Researcher: A phenylalanine sits in a loop of our target, a bacterial DUF1858 domain-containing protein, close to a cluster of cysteines.

The target sequence is: MSQNAPACIDSRMTVLDIVSCHRATEAVFKAWDRRAGACICCQALFDPLWQVADRYGLDLDRLVAELNAAARLPGAPERADGSGIPIDPRPREKQHGCK

The starting minibinder, 68 residues long, is: PSIEEVARLLRSNPKLAPIRAAVMNRALGYPPDAPIEGVSEEELIAALRRIEREGNFEKIARLVRSYN

Backbone model:
């Protein structure tokens, strides 16, 4: 059993599960569309990640890792516009999951 | 949010076109890459009712609202 930091996203979650809970993950899927040769959110919205990776020939472990990295960021759609050094790292209360 | 409200949002916001296509292809049983053009509000409402029976409407509604 791994004792690394708990992952919010695993390969059994559907694309819809992931993007509806973690808006920032949409950008990850858009970046991966080029490798898939398809719009993942269009075509696989209702499919679990393991099926997405199998269907489009993607590296599942890397995709899951990138999705978890995106989900852990403070996910405001608007942030300070490239104004230099971020000086206020504020962890928020919901560290363990999507509600 | 009501199914009708979500259908209107899916039709009116061009950023939602990928989600609209996914909903329609799923509901119609089309291949996921089938082209979808000219979708009426009535067709979207019917598709969303099928999605609701599968248990996915609340997730779709949450996602659609996050675009606004």
């Amino acid at each position: 059993m791994s004792q690394n930091a708990p992952a919010c996203i695993d390969s059994r979650m559907t694309v819809l599960d992931i993007v509806s809970c973690h808006r920032a993950t949409e950008a990850v899927f858009k970046a991966w569309d080029r490798r898939a040769g398809a719009c993942i959110c269009c075509q696989a919205l209702f499919d679990p990640l393991w099926q997405v990776a199998d269907r489009y020939g993607l590296d599942l472990d890397r995709l899951v890792a990138e999705l978890n990295a995106a989900a852990r960021l403070p996910g405001a759609p608007e942030r300070a516009d490239g104004s230099g050094i971020p000086i206020d790292p504020r962890p928020r209360e919901k560290q363990h999951g999507c509600k | 949010p009501s199914i009708e409200e979500v259908a209107r949002l899916l039709r009116s916001n061009p950023k939602l076109a990928p989600i609209r296509a996914a909903v329609m292809n799923r509901a119609l049983g089309y291949p996921p890459d089938a082209p979808i053009e000219g979708v009426s509000e009535e067709e979207l409402i019917a598709a969303l009712r099928r999605i609701e029976r599968e248990g996915n409407f609340e997730k779709i509604a949450r996602l659609v609202r996050s675009y606004n």

How do they meet?

Modeller: Every structure and outcome here is computed, and none comes from a measurement. That phenylalanine, target Phe46, forms a hydrophobic patch with Leu16 and Leu45. The binder's second helix lies against target Cys42, Leu45 and Phe46, and its third also reaches Phe46. Its fourth runs from target Phe46 and Leu16, past Asp17, Val19 and Ser20, to Arg23 and Glu26. Each mutant is compared with the parent, meaning the best design so far.

Researcher: What does V23L+I60W do?

Modeller: Predicted binding is much weaker. Binder Ile60, in the fourth helix, rests against target Leu16 and Phe46, while Val23, in the second, only grazes Phe46. The mutant cannot be placed reliably. Tryptophan may be too bulky there, though the two changes are not separated.

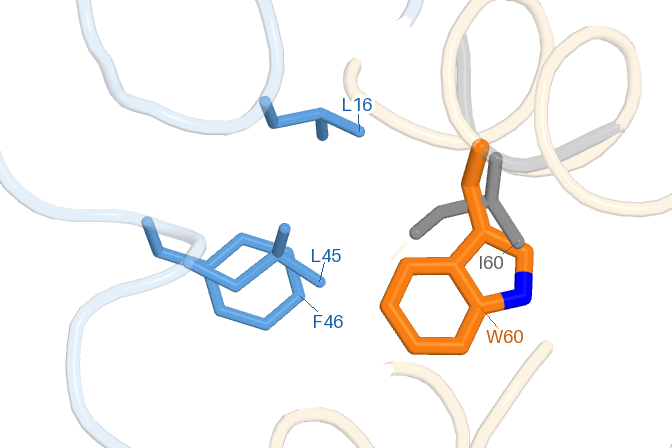
Binder change I60W beside target Leu16, Leu45 and Phe46, with the old side chain gray, the new one orange and target residues blue. The close-ups each come from a single predicted structure, whose polar contacts are dashed; a bond that most other predictions lack is treated as absent in the text.

Researcher: And L28M+L44M?

Modeller: Predicted affinity increases, and this mutant becomes the parent. Neither position, in the binder's second and third helices, holds a steady target contact before or after. Flexible methionines might adjust the binder's own packing, but the contacts do not explain the gain.

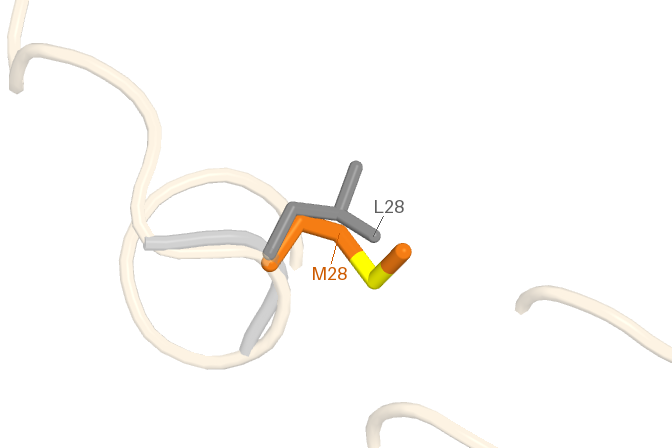
Binder change L28M, with no target residue near enough to draw.

Researcher: What about I3R?

Modeller: Predicted binding is essentially unchanged, so the parent stays. This position in the binder's first helix engages the target with neither isoleucine nor arginine, which probably explains why a charge is tolerated.

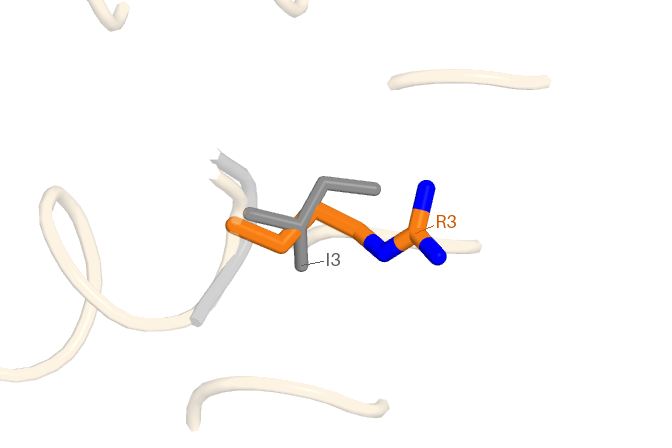
Binder change I3R, with no target residue in drawing range.

Researcher: How does R26E+D33Q fare?

Modeller: The modelled interface deteriorates. Binder Arg26, in the second helix, lies against target Phe46, as does the glutamate replacing it. Binder loop position 33 just brushes target Gln43 either way. An aromatic face generally suits a positive charge better than a negative one, but either change could be responsible.

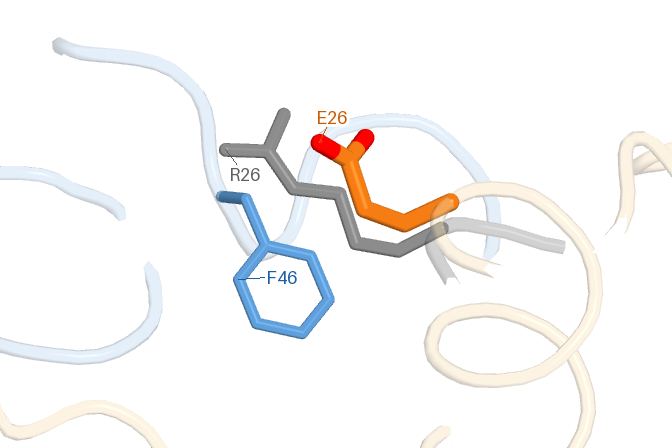
Binder change R26E beside target Phe46.

Researcher: What happens with L63D?

Modeller: Predicted affinity decreases sharply. Binder Leu63, in the fourth helix, covers target Val19 and Ser20, and with aspartate no dependable arrangement of the complex emerges. The likely cost is losing a hydrophobic contact while putting a charge where it would have to shed water.

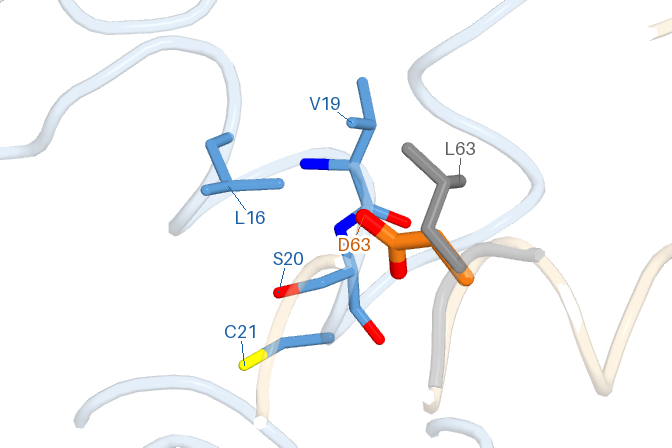
Binder change L63D with target Leu16, Val19, Ser20 and Cys21.

Researcher: And with I60W+R62Y?

Modeller: Predicted binding is greatly reduced. In the parent, Ile60 sits on target Leu16 and Phe46, whereas Arg62 only skims target Ser20 and Cys21. The mutant's placement is too uncertain to read contacts from. Both mutants containing Trp60 behave this way, which suggests crowding without isolating it.

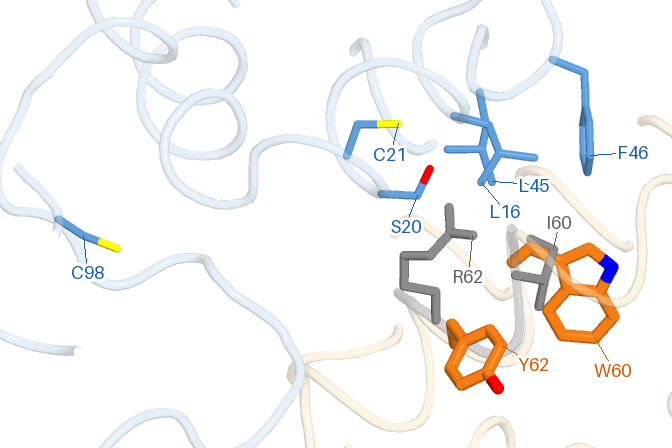
Binder changes I60W+R62Y with target Leu16, Ser20, Cys21, Leu45, Phe46 and Cys98.

Researcher: What comes of V23I+R62Y+L63I?

Modeller: The combination is predicted to be very damaging. Binder Ile23 still grazes target Phe46, Tyr62 settles onto target Ser20, and Ile63 keeps leucine's partners. New contacts even appear, from binder Pro18, Lys59 and Tyr67 to target Cys39, Ser20 and Glu26 respectively, so contacts do not account for the result. Isoleucine branches closer to the backbone than leucine and may fit position 63 poorly, but that is conjecture.

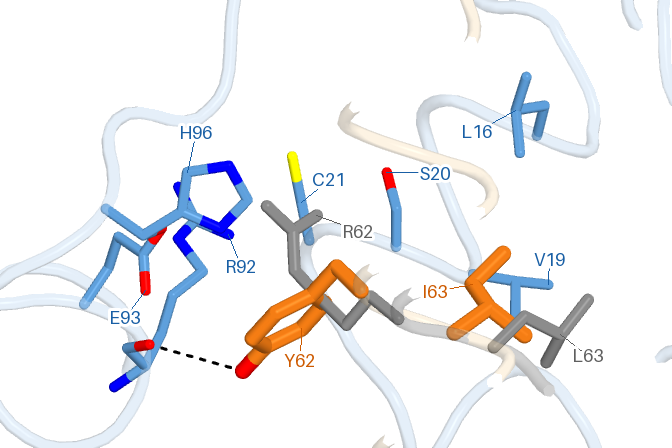
Binder changes R62Y+L63I with nearby target residues including Leu16, Val19, Ser20 and Cys21.

Researcher: How about I3R+G38N+R65L?

Modeller: Predicted binding is stronger, and all three changes pass into the parent. They lie in the binder's first helix, a loop and the fourth helix, without lasting target contacts in either form. I3R alone is neutral, which points toward the other two or the combination, for reasons the interface does not reveal.

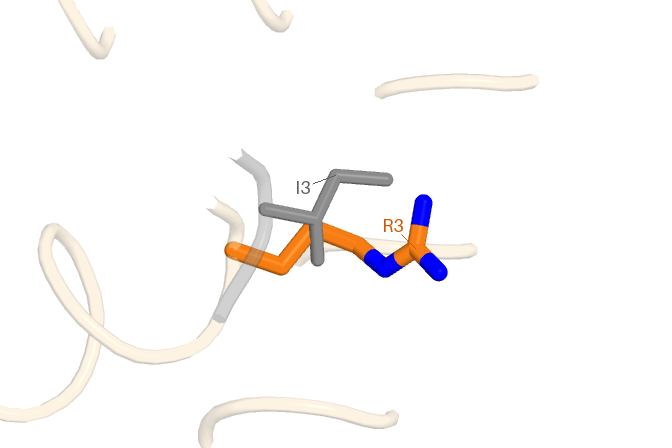
Binder change I3R, with no target residue close enough to show.

Researcher: What does P18W+R26K+N56K do?

Modeller: Predicted affinity decreases. Binder Pro18, in the second helix, touches target Cys39 and Cys42, while tryptophan meets Cys41, Cys42 and Leu45. Binder Lys26 stays on target Phe46, but position 56, in the fourth helix, loses that ring and keeps only target Leu16. Binder Ile19 also leaves target Leu45, and binder Ala22 leaves Cys42. The larger side chains may displace their neighbours.

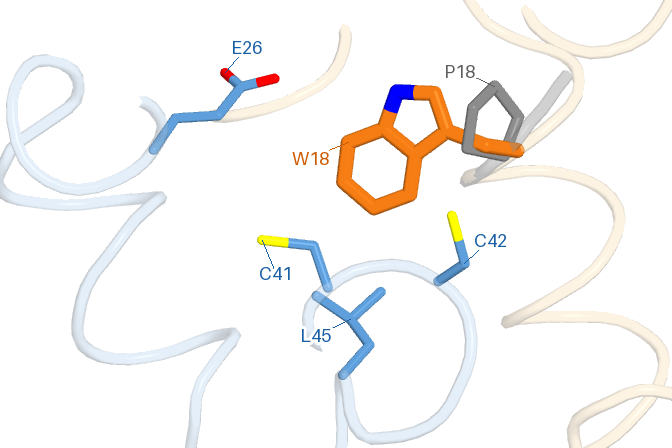
Binder change P18W with target Glu26, Cys41, Cys42 and Leu45.

Researcher: And I51F?

Modeller: Predicted binding is weaker. Binder Ile51 reaches target Phe46 from the third helix, and phenylalanine keeps that contact. Two aromatic rings can pair well, but this space seems better shaped for the smaller aliphatic side chain.

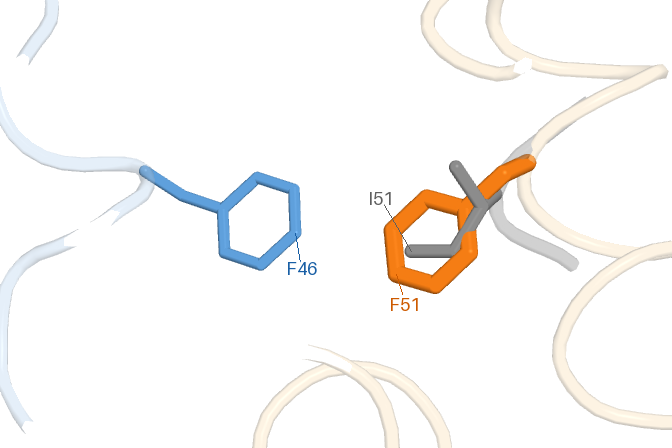
Binder change I51F beside target Phe46.

Researcher: What is the effect of Y67N?

Modeller: The modelled interface deteriorates. Binder Tyr67, at the end of the fourth helix, both leans on target Glu26 and hydrogen bonds to it. Asparagine keeps only the hydrogen bond, and target Ser20 trades its contact with binder Leu63 for one with Lys59. The ring's surface and reach appear to matter alongside its hydroxyl.

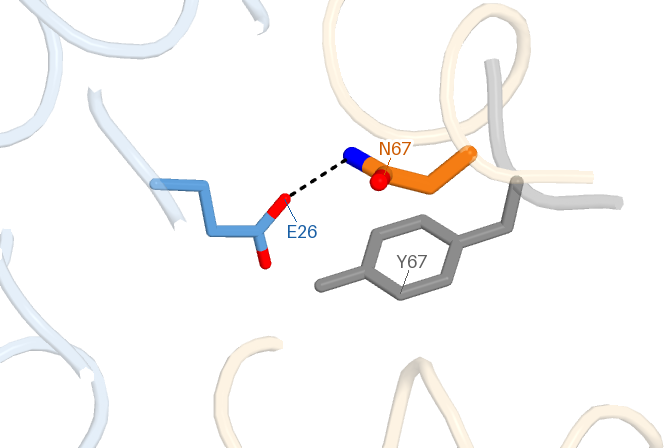
Binder change Y67N beside target Glu26.

Researcher: What about D33N?

Modeller: Predicted binding is reduced. Aspartate and asparagine both make only glancing contact from this binder loop to target Gln43, so the contacts offer no explanation. Since their shapes are similar, the negative charge may matter, perhaps in steadying the loop.

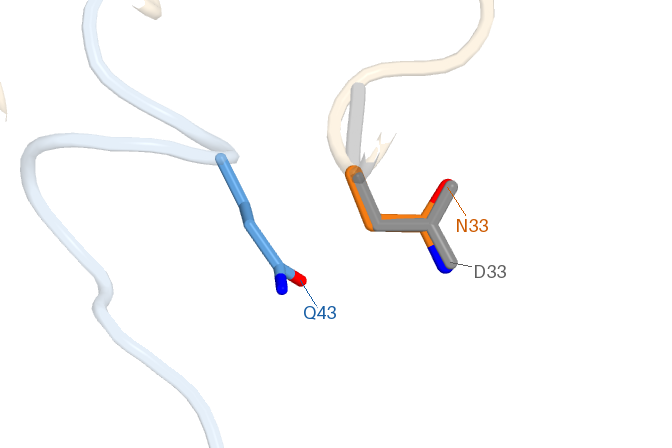
Binder change D33N beside target Gln43.

Researcher: How does P18M turn out?

Modeller: It is predicted to be damaging. Methionine keeps proline's contacts with target Cys39 and Cys42 and adds target Lys30. Touching more is evidently not enough, and proline's compact, rigid ring may help shape this early part of the binder's second helix.

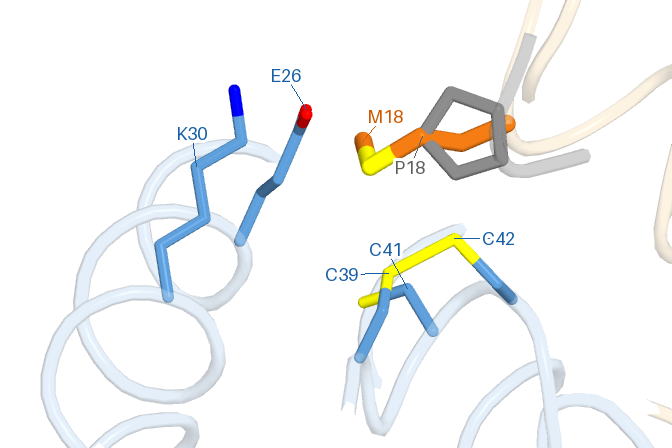
Binder change P18M with target Glu26, Lys30, Cys39, Cys41 and Cys42.

Researcher: And R26L+D33H?

Modeller: Predicted affinity decreases steeply. Binder Leu26 still meets target Phe46, and His33 remains at the fringe of target Gln43. Hydrophobic contact may be no substitute for arginine's flat, charged tip near the ring. However, replacing binder Asp33 carries a cost by itself, so R26L cannot take all the blame.

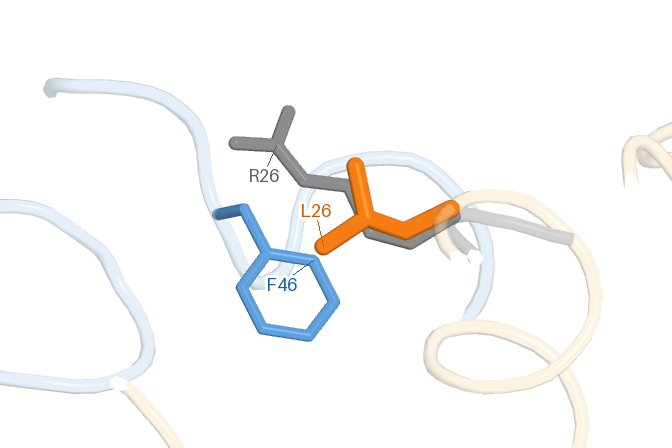
Binder change R26L beside target Phe46.

Researcher: What happens with R26F+I60E?

Modeller: Predicted binding is far weaker. Binder Arg26 and Ile60 both touch target Phe46, with Ile60 also on target Leu16, and the mutant finds no convincing placement. A carboxylate facing that hydrophobic patch is a plausible cause, although the new ring may contribute.

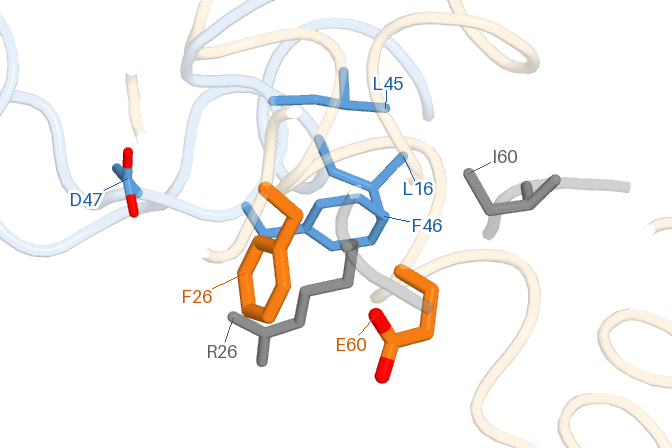
Binder changes R26F+I60E with target Leu16, Leu45, Phe46 and Asp47.

Researcher: What does N68Q do?

Modeller: It is predicted to be advantageous and is kept in the parent. The binder's last residue retains its amide and grows by one methylene group. Neither version contacts the target consistently, so no direct interaction explains the gain.

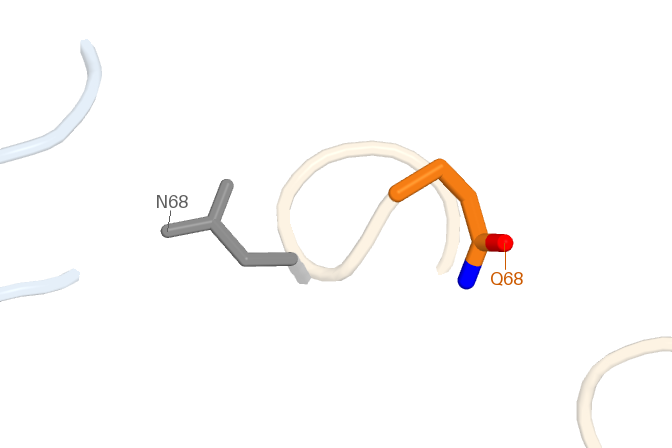
Binder change N68Q, with no target residue near enough to draw.

Researcher: How about K15Y+P18K+I60L?

Modeller: The modelled interface deteriorates severely. Binder position 15 has no steady contact either way, and Lys18 adds target Cys39 to proline's contact with Cys42. Binder Leu60 gives up isoleucine's packing on target Leu16 and Phe46, merely brushing Leu16 and Leu45. Binder Lys59 gains packing on target Asp17, while Tyr67 loses its packing on target Glu26. I suspect the loosened hydrophobic contact, though the changes are confounded.

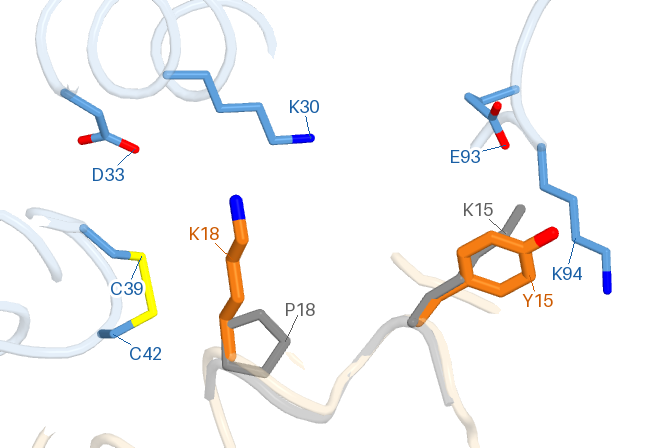
Binder changes K15Y+P18K with target Lys30, Asp33, Cys39, Cys42, Glu93 and Lys94.

Researcher: And I60L+S66K?

Modeller: Predicted binding is greatly reduced. Binder Leu60 again loses target Phe46, and Lys59 again presses against target Asp17. Binder Ser66, in the fourth helix, hydrogen bonds to target Arg23, whereas lysine lies against that arginine and bonds to the backbone of target Ser20. Binder Tyr67 also loses Arg23. The recurring pattern suggests that position 60 needs isoleucine's particular shape, although the altered hydrogen bonding could also hurt.

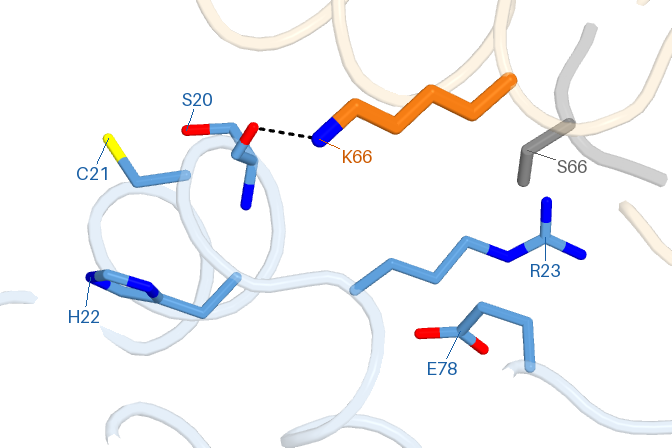
Binder change S66K with target Ser20, Cys21, His22, Arg23 and Glu78.

Researcher: What comes of R26K+K59V?

Modeller: Predicted binding is much weaker. Binder Lys26 stays on target Phe46. Binder Val59 keeps target Leu16 and adds Ser20, but cannot form lysine's salt bridge with target Asp17. The binder shifts: its Ala22 leaves target Cys42 and Leu45, its Pro32 leaves Gln43, and its Ile19 picks up Cys42. Binder Arg62 ends up against the like charge of target Arg23. The salt bridge may hold the alignment, though R26K is not excluded.

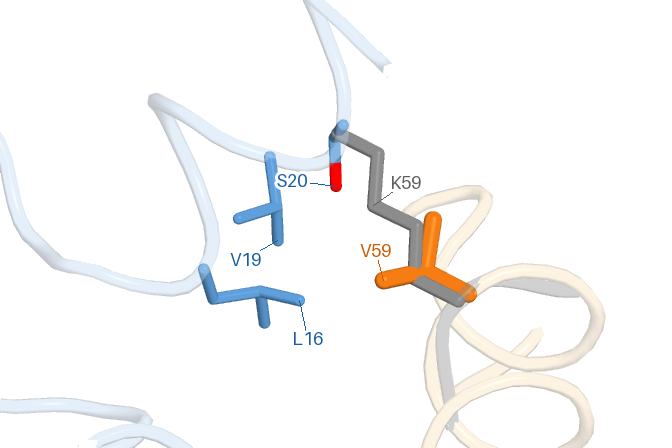
Binder change K59V with target Leu16, Val19 and Ser20.

Researcher: Which design is best overall?

Modeller: The one carrying I3R+L28M+G38N+L44M+R65L+N68Q. Its predicted binding is far stronger than the starting design's, and its interface is modelled with confidence.

Its sequence is: PSREEVARLLRSNPKLAPIRAAVMNRAMGYPPDAPIENVSEEEMIAALRRIEREGNFEKIARLVLSYQ

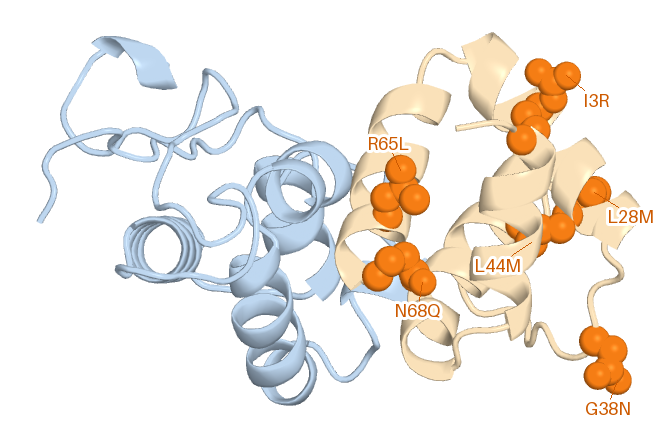
The whole final complex, with the target pale blue, the binder pale orange and side chains that differ from the start as orange spheres.

Researcher: So what does this target want from a binder?

Modeller: The predictions favor a close fit around target Phe46 and Leu16, with isoleucines at binder positions 51 and 60, supported by Arg26 and Asn56. They favor leucine at 63 over target Val19 and Ser20, and compact Pro18, alongside nonpolar Ile19 and Ala22, against target Cys42 and Leu45. Polar partners complete the interface: binder Lys59 for target Asp17, Ser66 for target Arg23, and Tyr67, with both ring and hydroxyl, for target Glu26.

Single changes support keeping binder Pro18, Asp33, Ile51, Leu63 and Tyr67, while the case for the others rests on combined changes or contacts alone. The predictions argue against acidic side chains on the hydrophobic surface, extra bulk around target Phe46, removing the salt bridge, and treating leucine and isoleucine as interchangeable. Every predicted gain comes from positions without steady target contact, so the favored approach is to preserve the contacting side chains and vary the rest of the binder.